The target was a MaoC-like domain-containing protein from Hyphomicrobiales.

Target sequence: MATEAEKILSPKETGPILRHHLVEWCAAENDYYNIHYDDRAALEMGLASTPVQGTYKFALFGEMVRAWLKGRGRLLRISASYRKPDFEGASLRLGGEITGREDRVLTISLFLENGSGERTTTGQAVVRLNDDG

Starting minibinder sequence: MSKKDREPAFVSQRAFPSSLLDSLDLDDDVKEVTLTTEYDEENDLNIVTVTVTYKDGEEVSVIIKEDAETGKITKKKKGKKKDILNIV

Backbone model:
Amino acid sequence: MATEAEKILSPKETGPILRHHLVEWCAAENDYYNIHYDDRAALEMGLASTPVQGTYKFALFGEMVRAWLKGRGRLLRISASYRKPDFEGASLRLGGEITGREDRVLTISLFLENGSGERTTTGQAVVRLNDDG
Amino acid sequence: MSKKDREPAFVSQRAFPSSLLDSLDLDDDVKEVTLTTEYDEENDLNIVTVTVTYKDGEEVSVIIKEDAETGKITKKKKGKKKDILNIV
């Protein structure tokens, strides 16, 4: 199971996040806040373009942690802290690091970076590993 | 014992409109917004917490608890500027 050699989660990249990904996400959430797909709405809010949903980025963190777990444990808690928007067209690089362990409970620090290397969003996951028995 | 354990889900769609998160993230007075989901095994609750941290150091939050079996939802708001959370 998780050893000291697995302190760093494998990086993940999204490739360019396009308008249709954002629209698909609106549908998946049943939440059609129009700044994500309507250029005029985004401009009226003072944005350069349509932003990626915070819940989209949250789900990316969840996906990365679950892929790392591979059924070896359970996700107990996950959080994301949003500091700057990322916009349509952005490619995001996700990463994570195990920063703590108490018994079978691990704390994982998470981040995503845009193409400029900015960590616009960080996060944390708490997981519990399965028993060996 | 743990075969009925649950993990965090997209409870934000059922209890928390995700568009609020995005509009708070765009407010110039806001330093950061934090979304947390967790499963409380002891009480069988899905818990969603949204915390807004302002640049002046003020914090407001909403804590949404959903009974994982029945779907019953309770909400609690904290902080001096909690009126910004009125649509939750």

All structures and outcomes here came from computational prediction, and none was confirmed by experiment.

## Mutant 1: the helix and position 34

Next to the starting design, our first reference, the mutant with Leu21 to Phe, Asp22 to Met, Leu26 to Tyr and Thr34 to Asn was predicted to bind worse. In the binder's helix, Asp22 had hydrogen-bonded to the target's His36 and Gly54 backbone. Methionine cannot replace those bonds and only leaned against target Pro51. Tyr26 kept target Leu47 but lost Pro85, while Phe21 and Asn34 retained their partners. The lost polar anchoring was a plausible cause, though not an isolated one.

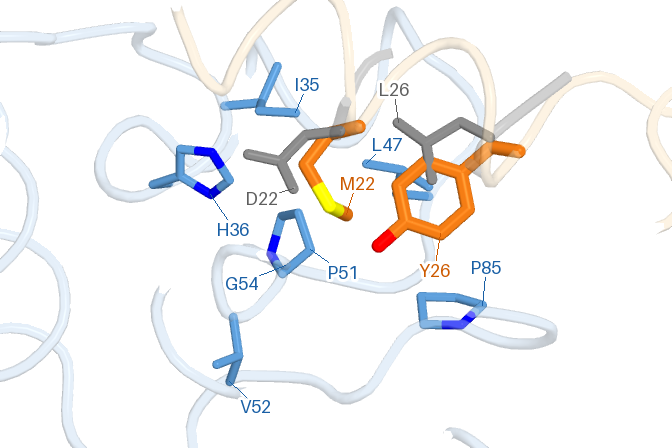
Asp22 to Met and Leu26 to Tyr, with old side chains in gray, new ones in orange, and target residues including His36, Leu47, Pro51 and Gly54 in blue. Throughout, dashed lines are the polar contacts of just the one model drawn; the text goes by what most predictions agree on, which may be fewer bonds.

## Mutant 2: positions 13, 25, 33 and 35

With Gln13 to Lys, Asp25 to Trp, Val33 to Asn and Leu35 to Trp, the binder was expected to bind less strongly. Positions 33 and 35 lie in its first strand, which paired with a target strand, and both kept their backbone bonds, to Tyr82 and Ala80 respectively. Trp35 reached target Thr55 as well as Phe58, and Trp25 settled against Tyr82. Lys13 made no lasting contact, and binder Pro8 lost its backbone bond to target Arg66. The extra aromatic contact did not rescue the combination.

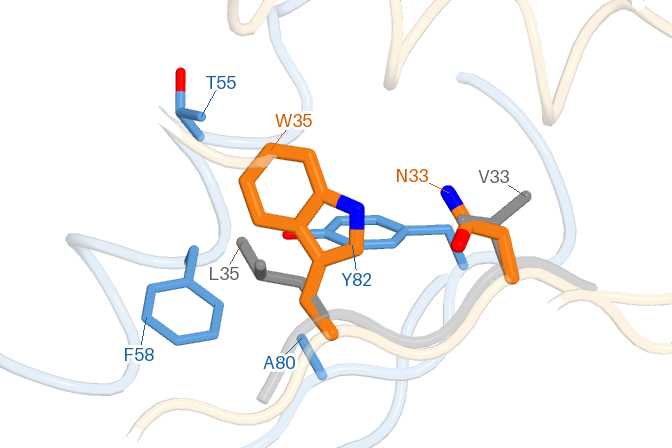
Leu35 to Trp and Val33 to Asn, with target Thr55, Phe58, Ala80 and Tyr82.

## Mutant 3: positions 18 and 35

Under Ser18 to Arg and Leu35 to Ala, predicted binding was essentially unaffected. In the helix, Arg18 replaced serine's hydrogen bonds to target Glu29 and Asp31 with salt bridges, although binder Ser19 lost its hold on Asp31 and Tyr33. Ala35 still touched target Phe58 and kept its backbone bond to Ala80. Either both mutations were neutral or a gain offset a loss, and neither was kept.

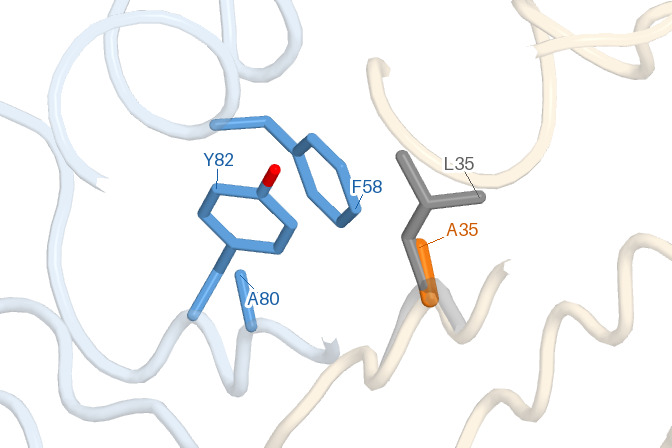
Leu35 to Ala, with target Phe58, Ala80 and Tyr82.

## Mutant 4: positions 23 and 37

According to the prediction, the mutant with Ser23 to Lys and Thr37 to Ile bound better than the reference. Ser23 in the helix had only grazed target Tyr33, whereas the longer lysine lay against it. In the strand, Ile37 kept threonine's contact with target Phe58 and its backbone pairing with Ile78. Isoleucine retains the β-branching that suits a strand while offering the ring a wholly nonpolar surface. Either mutation could have helped, and both went into the new reference.

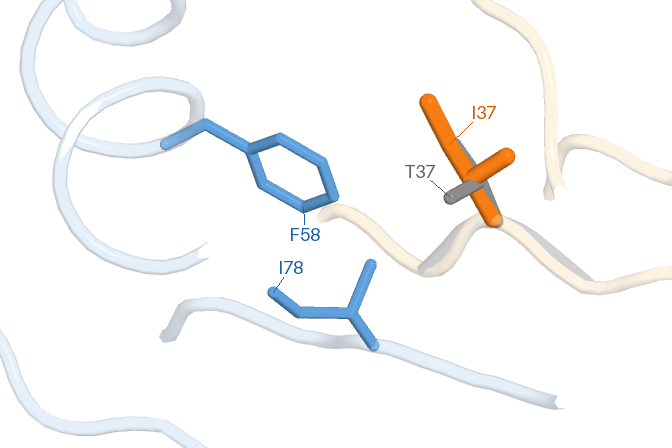
Thr37 to Ile, with target Phe58 and Ile78.

## Mutant 5: positions 7 and 37

The mutant with Glu7 to Arg and Ile37 to Trp was computed to be about as good a binder as the reference. Reversing the charge at position 7, in the N-terminal loop, removed a salt bridge to target Arg66, and binder Lys4 and Arg6 let go of Arg74. Trp37 spread from target Phe58 onto Leu75, Leu76 and Arg77. The strand evidently had room for a large ring, but with no net gain, Ile37 stayed.

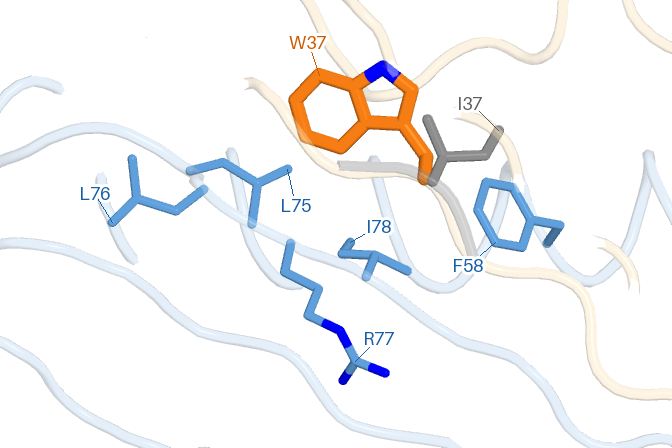
Ile37 to Trp, with target Phe58, Leu75, Leu76, Arg77 and Ile78.

## Mutant 6: positions 18, 25, 68 and 85

Following Ser18 to Arg, Asp25 to Phe, Ala68 to Val and Leu85 to Phe, the binder was predicted to bind more tightly. In the helix, Asp25 had touched only target Tyr82, but the phenyl ring extended across Tyr82, Arg83, Lys84 and Pro85. Arg18 lay along target Glu29, Asp31 and Thr55 and kept the backbone bond to Asp31. Val68 and Phe85 sat in loops off the interface.

I would suspect Phe25, since the ring and proline of this patch suit a hydrophobic partner and Arg18 had brought no net gain in mutant 3, but its effect was not isolated. All four mutations were carried into the new reference.

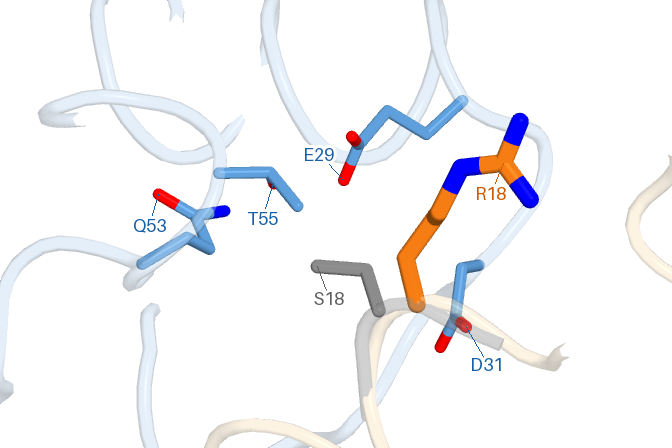
Ser18 to Arg, with target Glu29, Asp31, Gln53 and Thr55.

## Mutant 7: positions 5, 19, 25 and 26

Next to that reference, the mutant with Asp5 to Glu, Ser19 to Pro, Phe25 to Lys and Leu26 to Lys bound far worse in the prediction. Lys25 abandoned the patch from target Tyr82 to Pro85, and Lys26 moved from Leu47 and Pro85 to Tyr33 and Met45. Pro19, lacking both an amide hydrogen and a hydroxyl, lost serine's bonds to target Asp31. Glu5 gained a salt bridge to target Arg74, which apparently could not compensate for the damage along the helix.

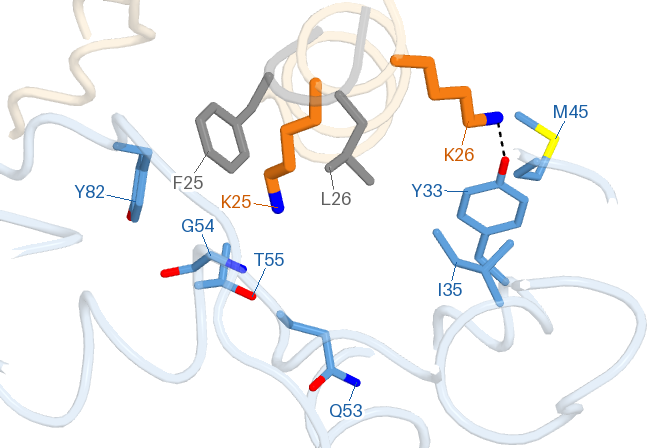
Phe25 to Lys and Leu26 to Lys, with target residues including Tyr33, Met45 and Tyr82.

## Mutant 8: positions 45 and 83

With Leu45 to Lys and Asp83 to Glu, the binder was expected to bind about as strongly as before. Position 45, in its second strand, and position 83, in a loop, did not engage the target in either form. The reference stood.

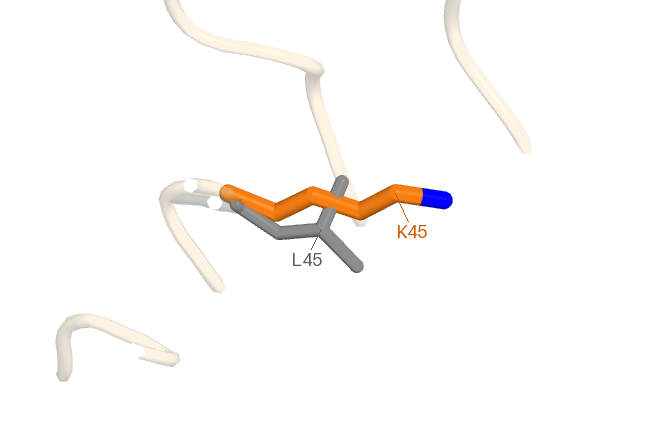
Leu45 to Lys, with no target residue near enough to draw.

## Mutant 9: positions 7 and 36

Under Glu7 to Lys and Thr36 to Ser, modelled binding was about the same. Lys7 gave up the salt bridge to target Arg66 and the contact with Arg74, and only brushed Leu75. In the strand, Ser36 kept target Ser79 but no longer reached Arg77. Together with mutant 5, this suggested that the Glu7 salt bridge was dispensable.

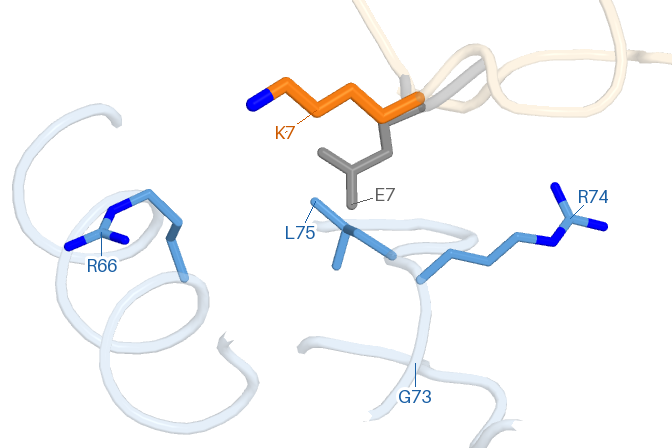
Glu7 to Lys, with target Arg66, Gly73, Arg74 and Leu75.

## Mutant 10: positions 45 and 54

According to the prediction, the mutant with Leu45 to Lys and Tyr54 to Phe bound much like the reference. Both of these second-strand positions stayed clear of the target. Binder Lys4 lost its backbone bond to target Arg74 at no evident cost.

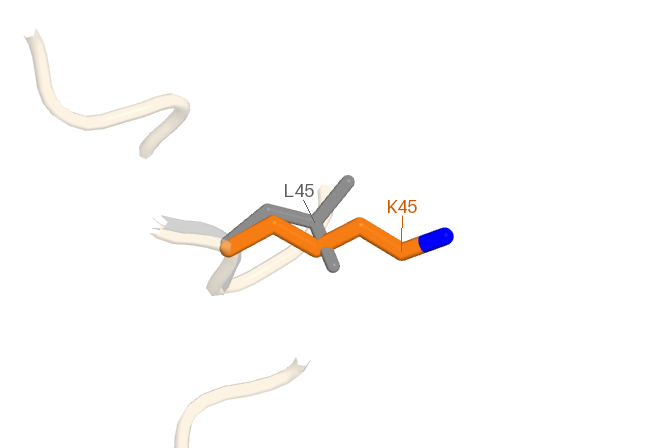
Leu45 to Lys, with no target residue within drawing range.

## Mutant 11: positions 8, 25, 26 and 37

The mutant with Pro8 to Lys, Phe25 to Ala, Leu26 to Lys and Ile37 to Leu was computed to be a far worse binder than the reference. It also shifted on the target. Lys8 lost the proline's contacts with target Leu75 and Leu76, Ala25 touched only Leu47, and Lys26 only Met45. Leu37 preserved the strand pairing and the contact with target Phe58. As in mutant 7, a large drop accompanied the removal of hydrophobic bulk at 25 and the introduction of charge at 26, suggesting that this pair helped seat the helix.

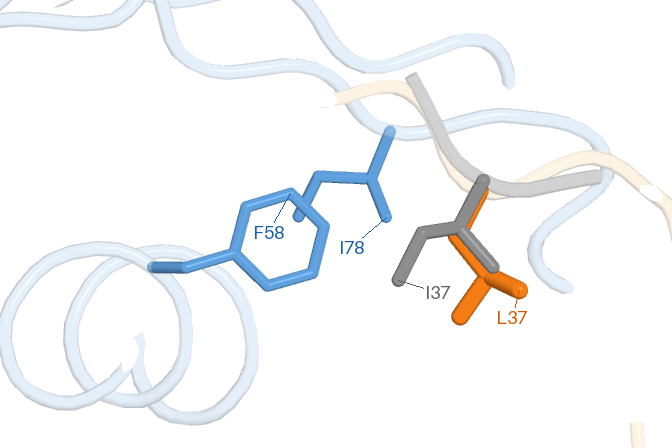
Ile37 to Leu, with target Phe58 and Ile78.

## Mutant 12: positions 14 and 27

Following Arg14 to Glu and Asp27 to Asn, the binder was predicted to bind about as tightly as the reference. These loop positions flank the helix but made no lasting contact with the target before or after, which probably explained why their charges mattered so little.

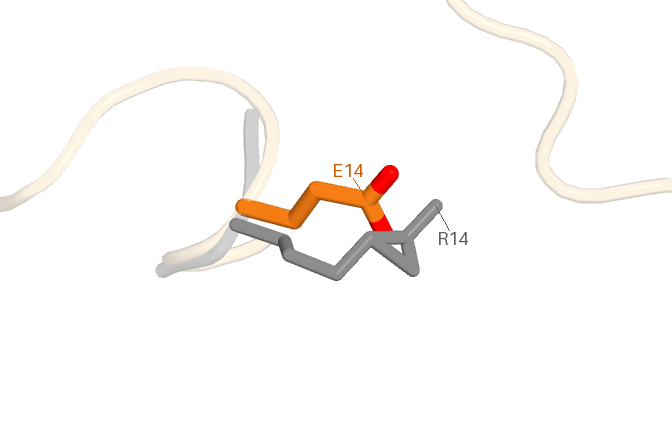
Arg14 to Glu, with no target residue close enough to show.

## Mutant 13: positions 18, 25, 29 and 85

Next to the reference, the mutant with Arg18 to Lys, Phe25 to Leu, Asp29 to Glu and Phe85 to Leu was predicted to bind about equally well. Lys18 stayed against target Glu29 and Thr55 and kept the backbone bond to Asp31. Leu25 covered target Tyr82, Arg83 and Lys84, though not Pro85, and the other two positions remained off the interface. Leucine thus seemed an adequate substitute for the ring at 25.

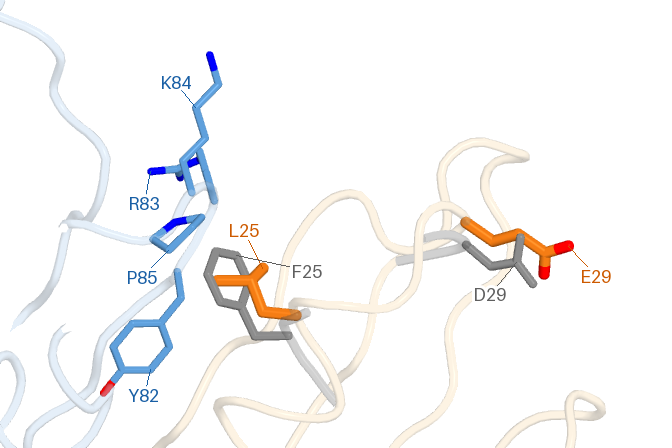
Phe25 to Leu and Asp29 to Glu, with target Tyr82, Arg83, Lys84 and Pro85.

## Mutant 14: positions 26 and 41

With Leu26 to Phe and Glu41 to Pro, the binder was expected to bind about as strongly as the reference. Phe26 kept target Leu47 and Pro85 and added Ile35, Met45 and Pro51, a nonpolar cluster well suited to a phenyl ring. Pro41 lost only a glancing loop contact with target Arg74. The broader contact brought no clear benefit, so Leu26 remained.

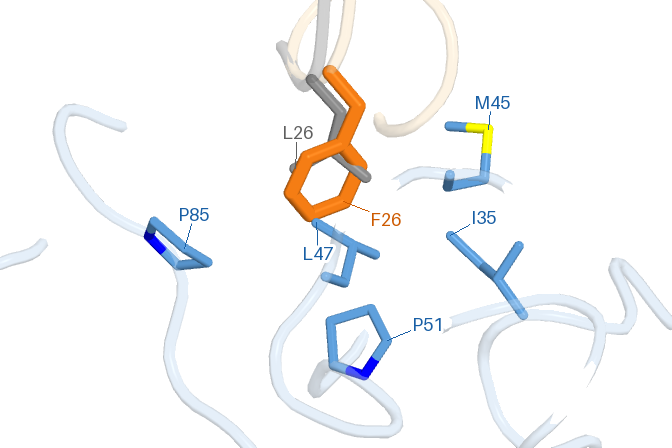
Leu26 to Phe, with target Ile35, Met45, Leu47, Pro51 and Pro85.

## Mutant 15: positions 6, 18, 32 and 36

Under Arg6 to Glu, Arg18 to Leu, Glu32 to Lys and Thr36 to Ala, predicted binding was worse. In the strand, Glu32 had formed a salt bridge with target Arg83, and lysine put a like charge there instead. Leu18 lost target Asp31, Ala36 lost Arg77, and Glu6 lost the backbone bond to Arg74. Binder Pro8 also left target Leu75 and Leu76. Repulsion at 32 and a nonpolar residue facing acids at 18 were both reasonable suspects.

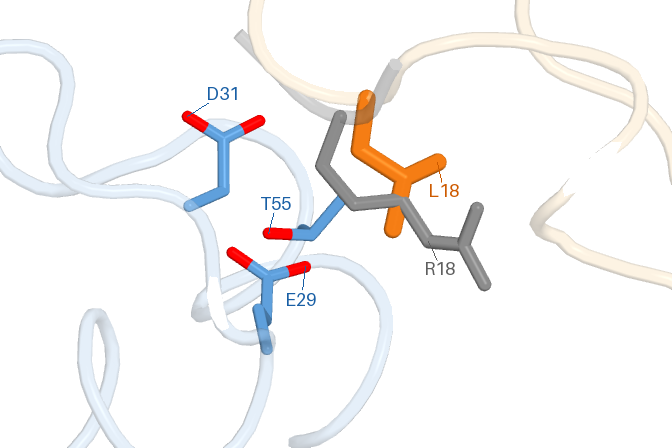
Arg18 to Leu, with target Glu29, Asp31 and Thr55.

## Mutant 16: positions 38 and 39

According to the prediction, the mutant with Glu38 to Arg and Tyr39 to Phe bound no differently, or nearly so. At the end of the strand, Arg38 lost the salt bridge to target Arg77 but still lay against it, and Phe39 skimmed Leu76 as tyrosine had. This ion pair therefore appeared to contribute little.

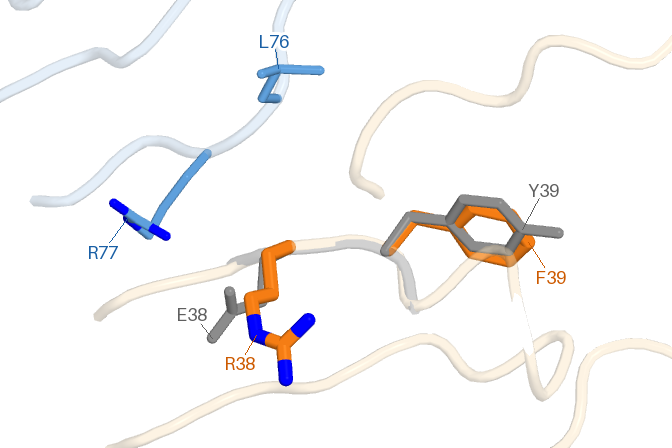
Glu38 to Arg and Tyr39 to Phe, with target Leu76 and Arg77.

## Mutant 17: positions 8, 13, 18 and 25

The mutant with Pro8 to Ile, Gln13 to Asp, Arg18 to Pro and Phe25 to Gly was computed to be a worse binder than the reference. Ile8 kept target Leu75 and Leu76, but Asp13 lost glutamine's hydrogen bond to the Glu29 backbone. Pro18 lost target Thr55 and the backbone bond to Asp31. Gly25, with no side chain, left the Tyr82 patch and may also have loosened the helix. The blame could not be divided among these losses.

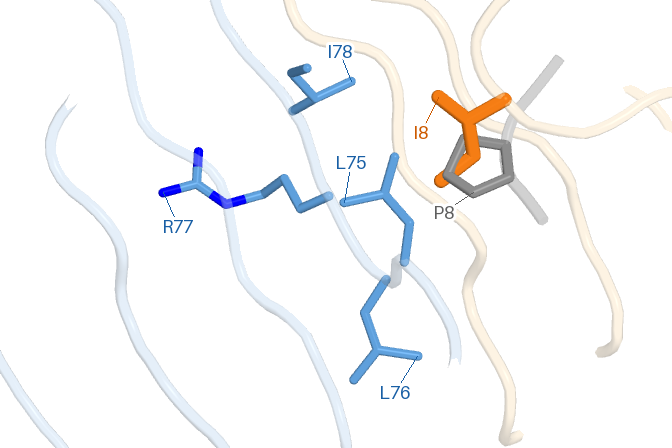
Pro8 to Ile, with target Leu75, Leu76, Arg77 and Ile78.

## Mutant 18: positions 10 and 19

Following Phe10 to Met and Ser19 to Thr, the binder was predicted to bind about as tightly as before. Threonine retained a hydroxyl and reproduced serine's hydrogen bonds to target Asp31 and its contact with Tyr33. Met10, in the loop, lost touch with target Thr55 without apparent penalty.

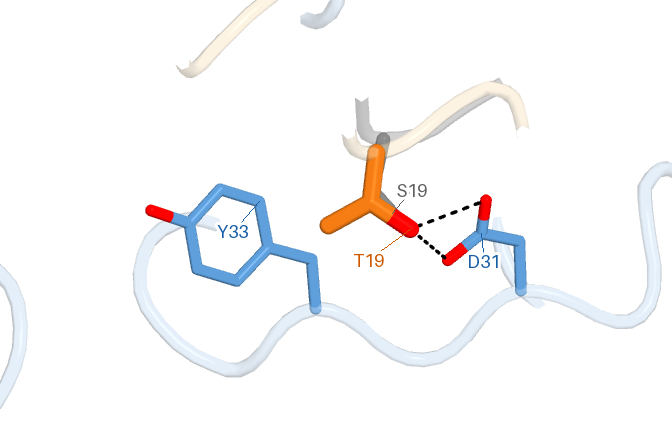
Ser19 to Thr, with target Asp31 and Tyr33.

## Mutant 19: positions 13, 18, 25 and 87

Next to the reference, the mutant with Gln13 to Lys, Arg18 to Lys, Phe25 to Leu and Ile87 to Phe bound about equally well in the prediction. Lys13 hydrogen-bonded to the backbone of target Asn30 in place of Glu29, and Lys18 formed a salt bridge with Glu29. Leu25 again covered target Tyr82 to Lys84, while Phe87 stayed off the interface. As in mutant 13, preserving charge at 18 and hydrophobicity at 25 seemed sufficient.

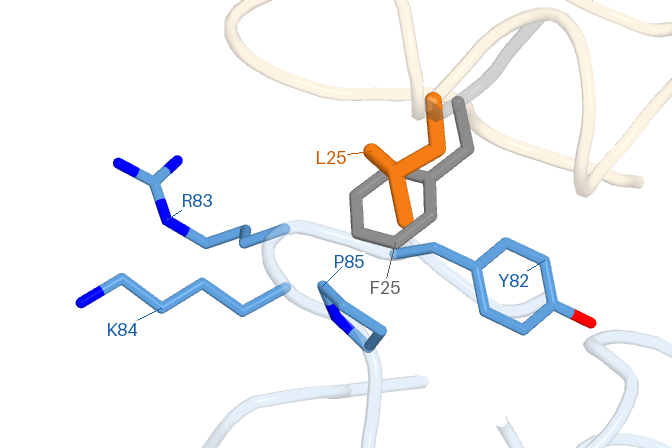
Phe25 to Leu, with target Tyr82, Arg83, Lys84 and Pro85.

## The final design

The best design overall was mutant 6, which carried Ser18 to Arg, Ser23 to Lys, Asp25 to Phe, Thr37 to Ile, Ala68 to Val and Leu85 to Phe. It was predicted to bind better than the starting design, with a confidently modelled interface.

Final sequence: MSKKDREPAFVSQRAFPRSLLDKLFLDDDVKEVTLTIEYDEENDLNIVTVTVTYKDGEEVSVIIKEDVETGKITKKKKGKKKDIFNIV

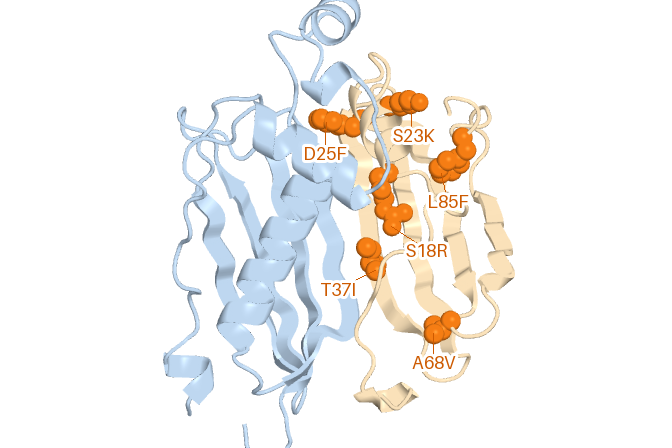
The whole final complex, with the target in pale blue, the binder in pale orange and the side chains that differ from the start as orange spheres.

## What the target wanted

The predictions favored a binder that paired a strand with the target's strand and laid a helix alongside. Binder positions 33, 35 and 37 supplied backbone bonds to target Tyr82, Ala80 and Ile78, with nonpolar side chains at 35 and 37 facing Phe58. Enlarging either to tryptophan brought no improvement in the combinations tried.

On the helix, the favored residues were Phe or Leu at 25, against the target's Tyr82 patch, and Leu or Phe at 26, against Leu47 and Pro85. The target's acidic Glu29 and Asp31 suited Arg or Lys at 18 and Ser or Thr at 19. The best design also kept Asp22 bonded to the target's Gly54 backbone, Lys23 against Tyr33, Glu32 opposite Arg83, and Pro8 against Leu75 and Leu76.

Since mutations came in groups, the warnings were inferences. The predictions disfavored combinations with Lys, Ala or Gly at 25, Lys at 26, proline at 18 or 19, nonpolar replacements at 18 or 22, or a positive charge at 32. The salt bridges from binder positions 7 and 38 seemed expendable, and mutants altered only outside the interface were predicted to gain nothing.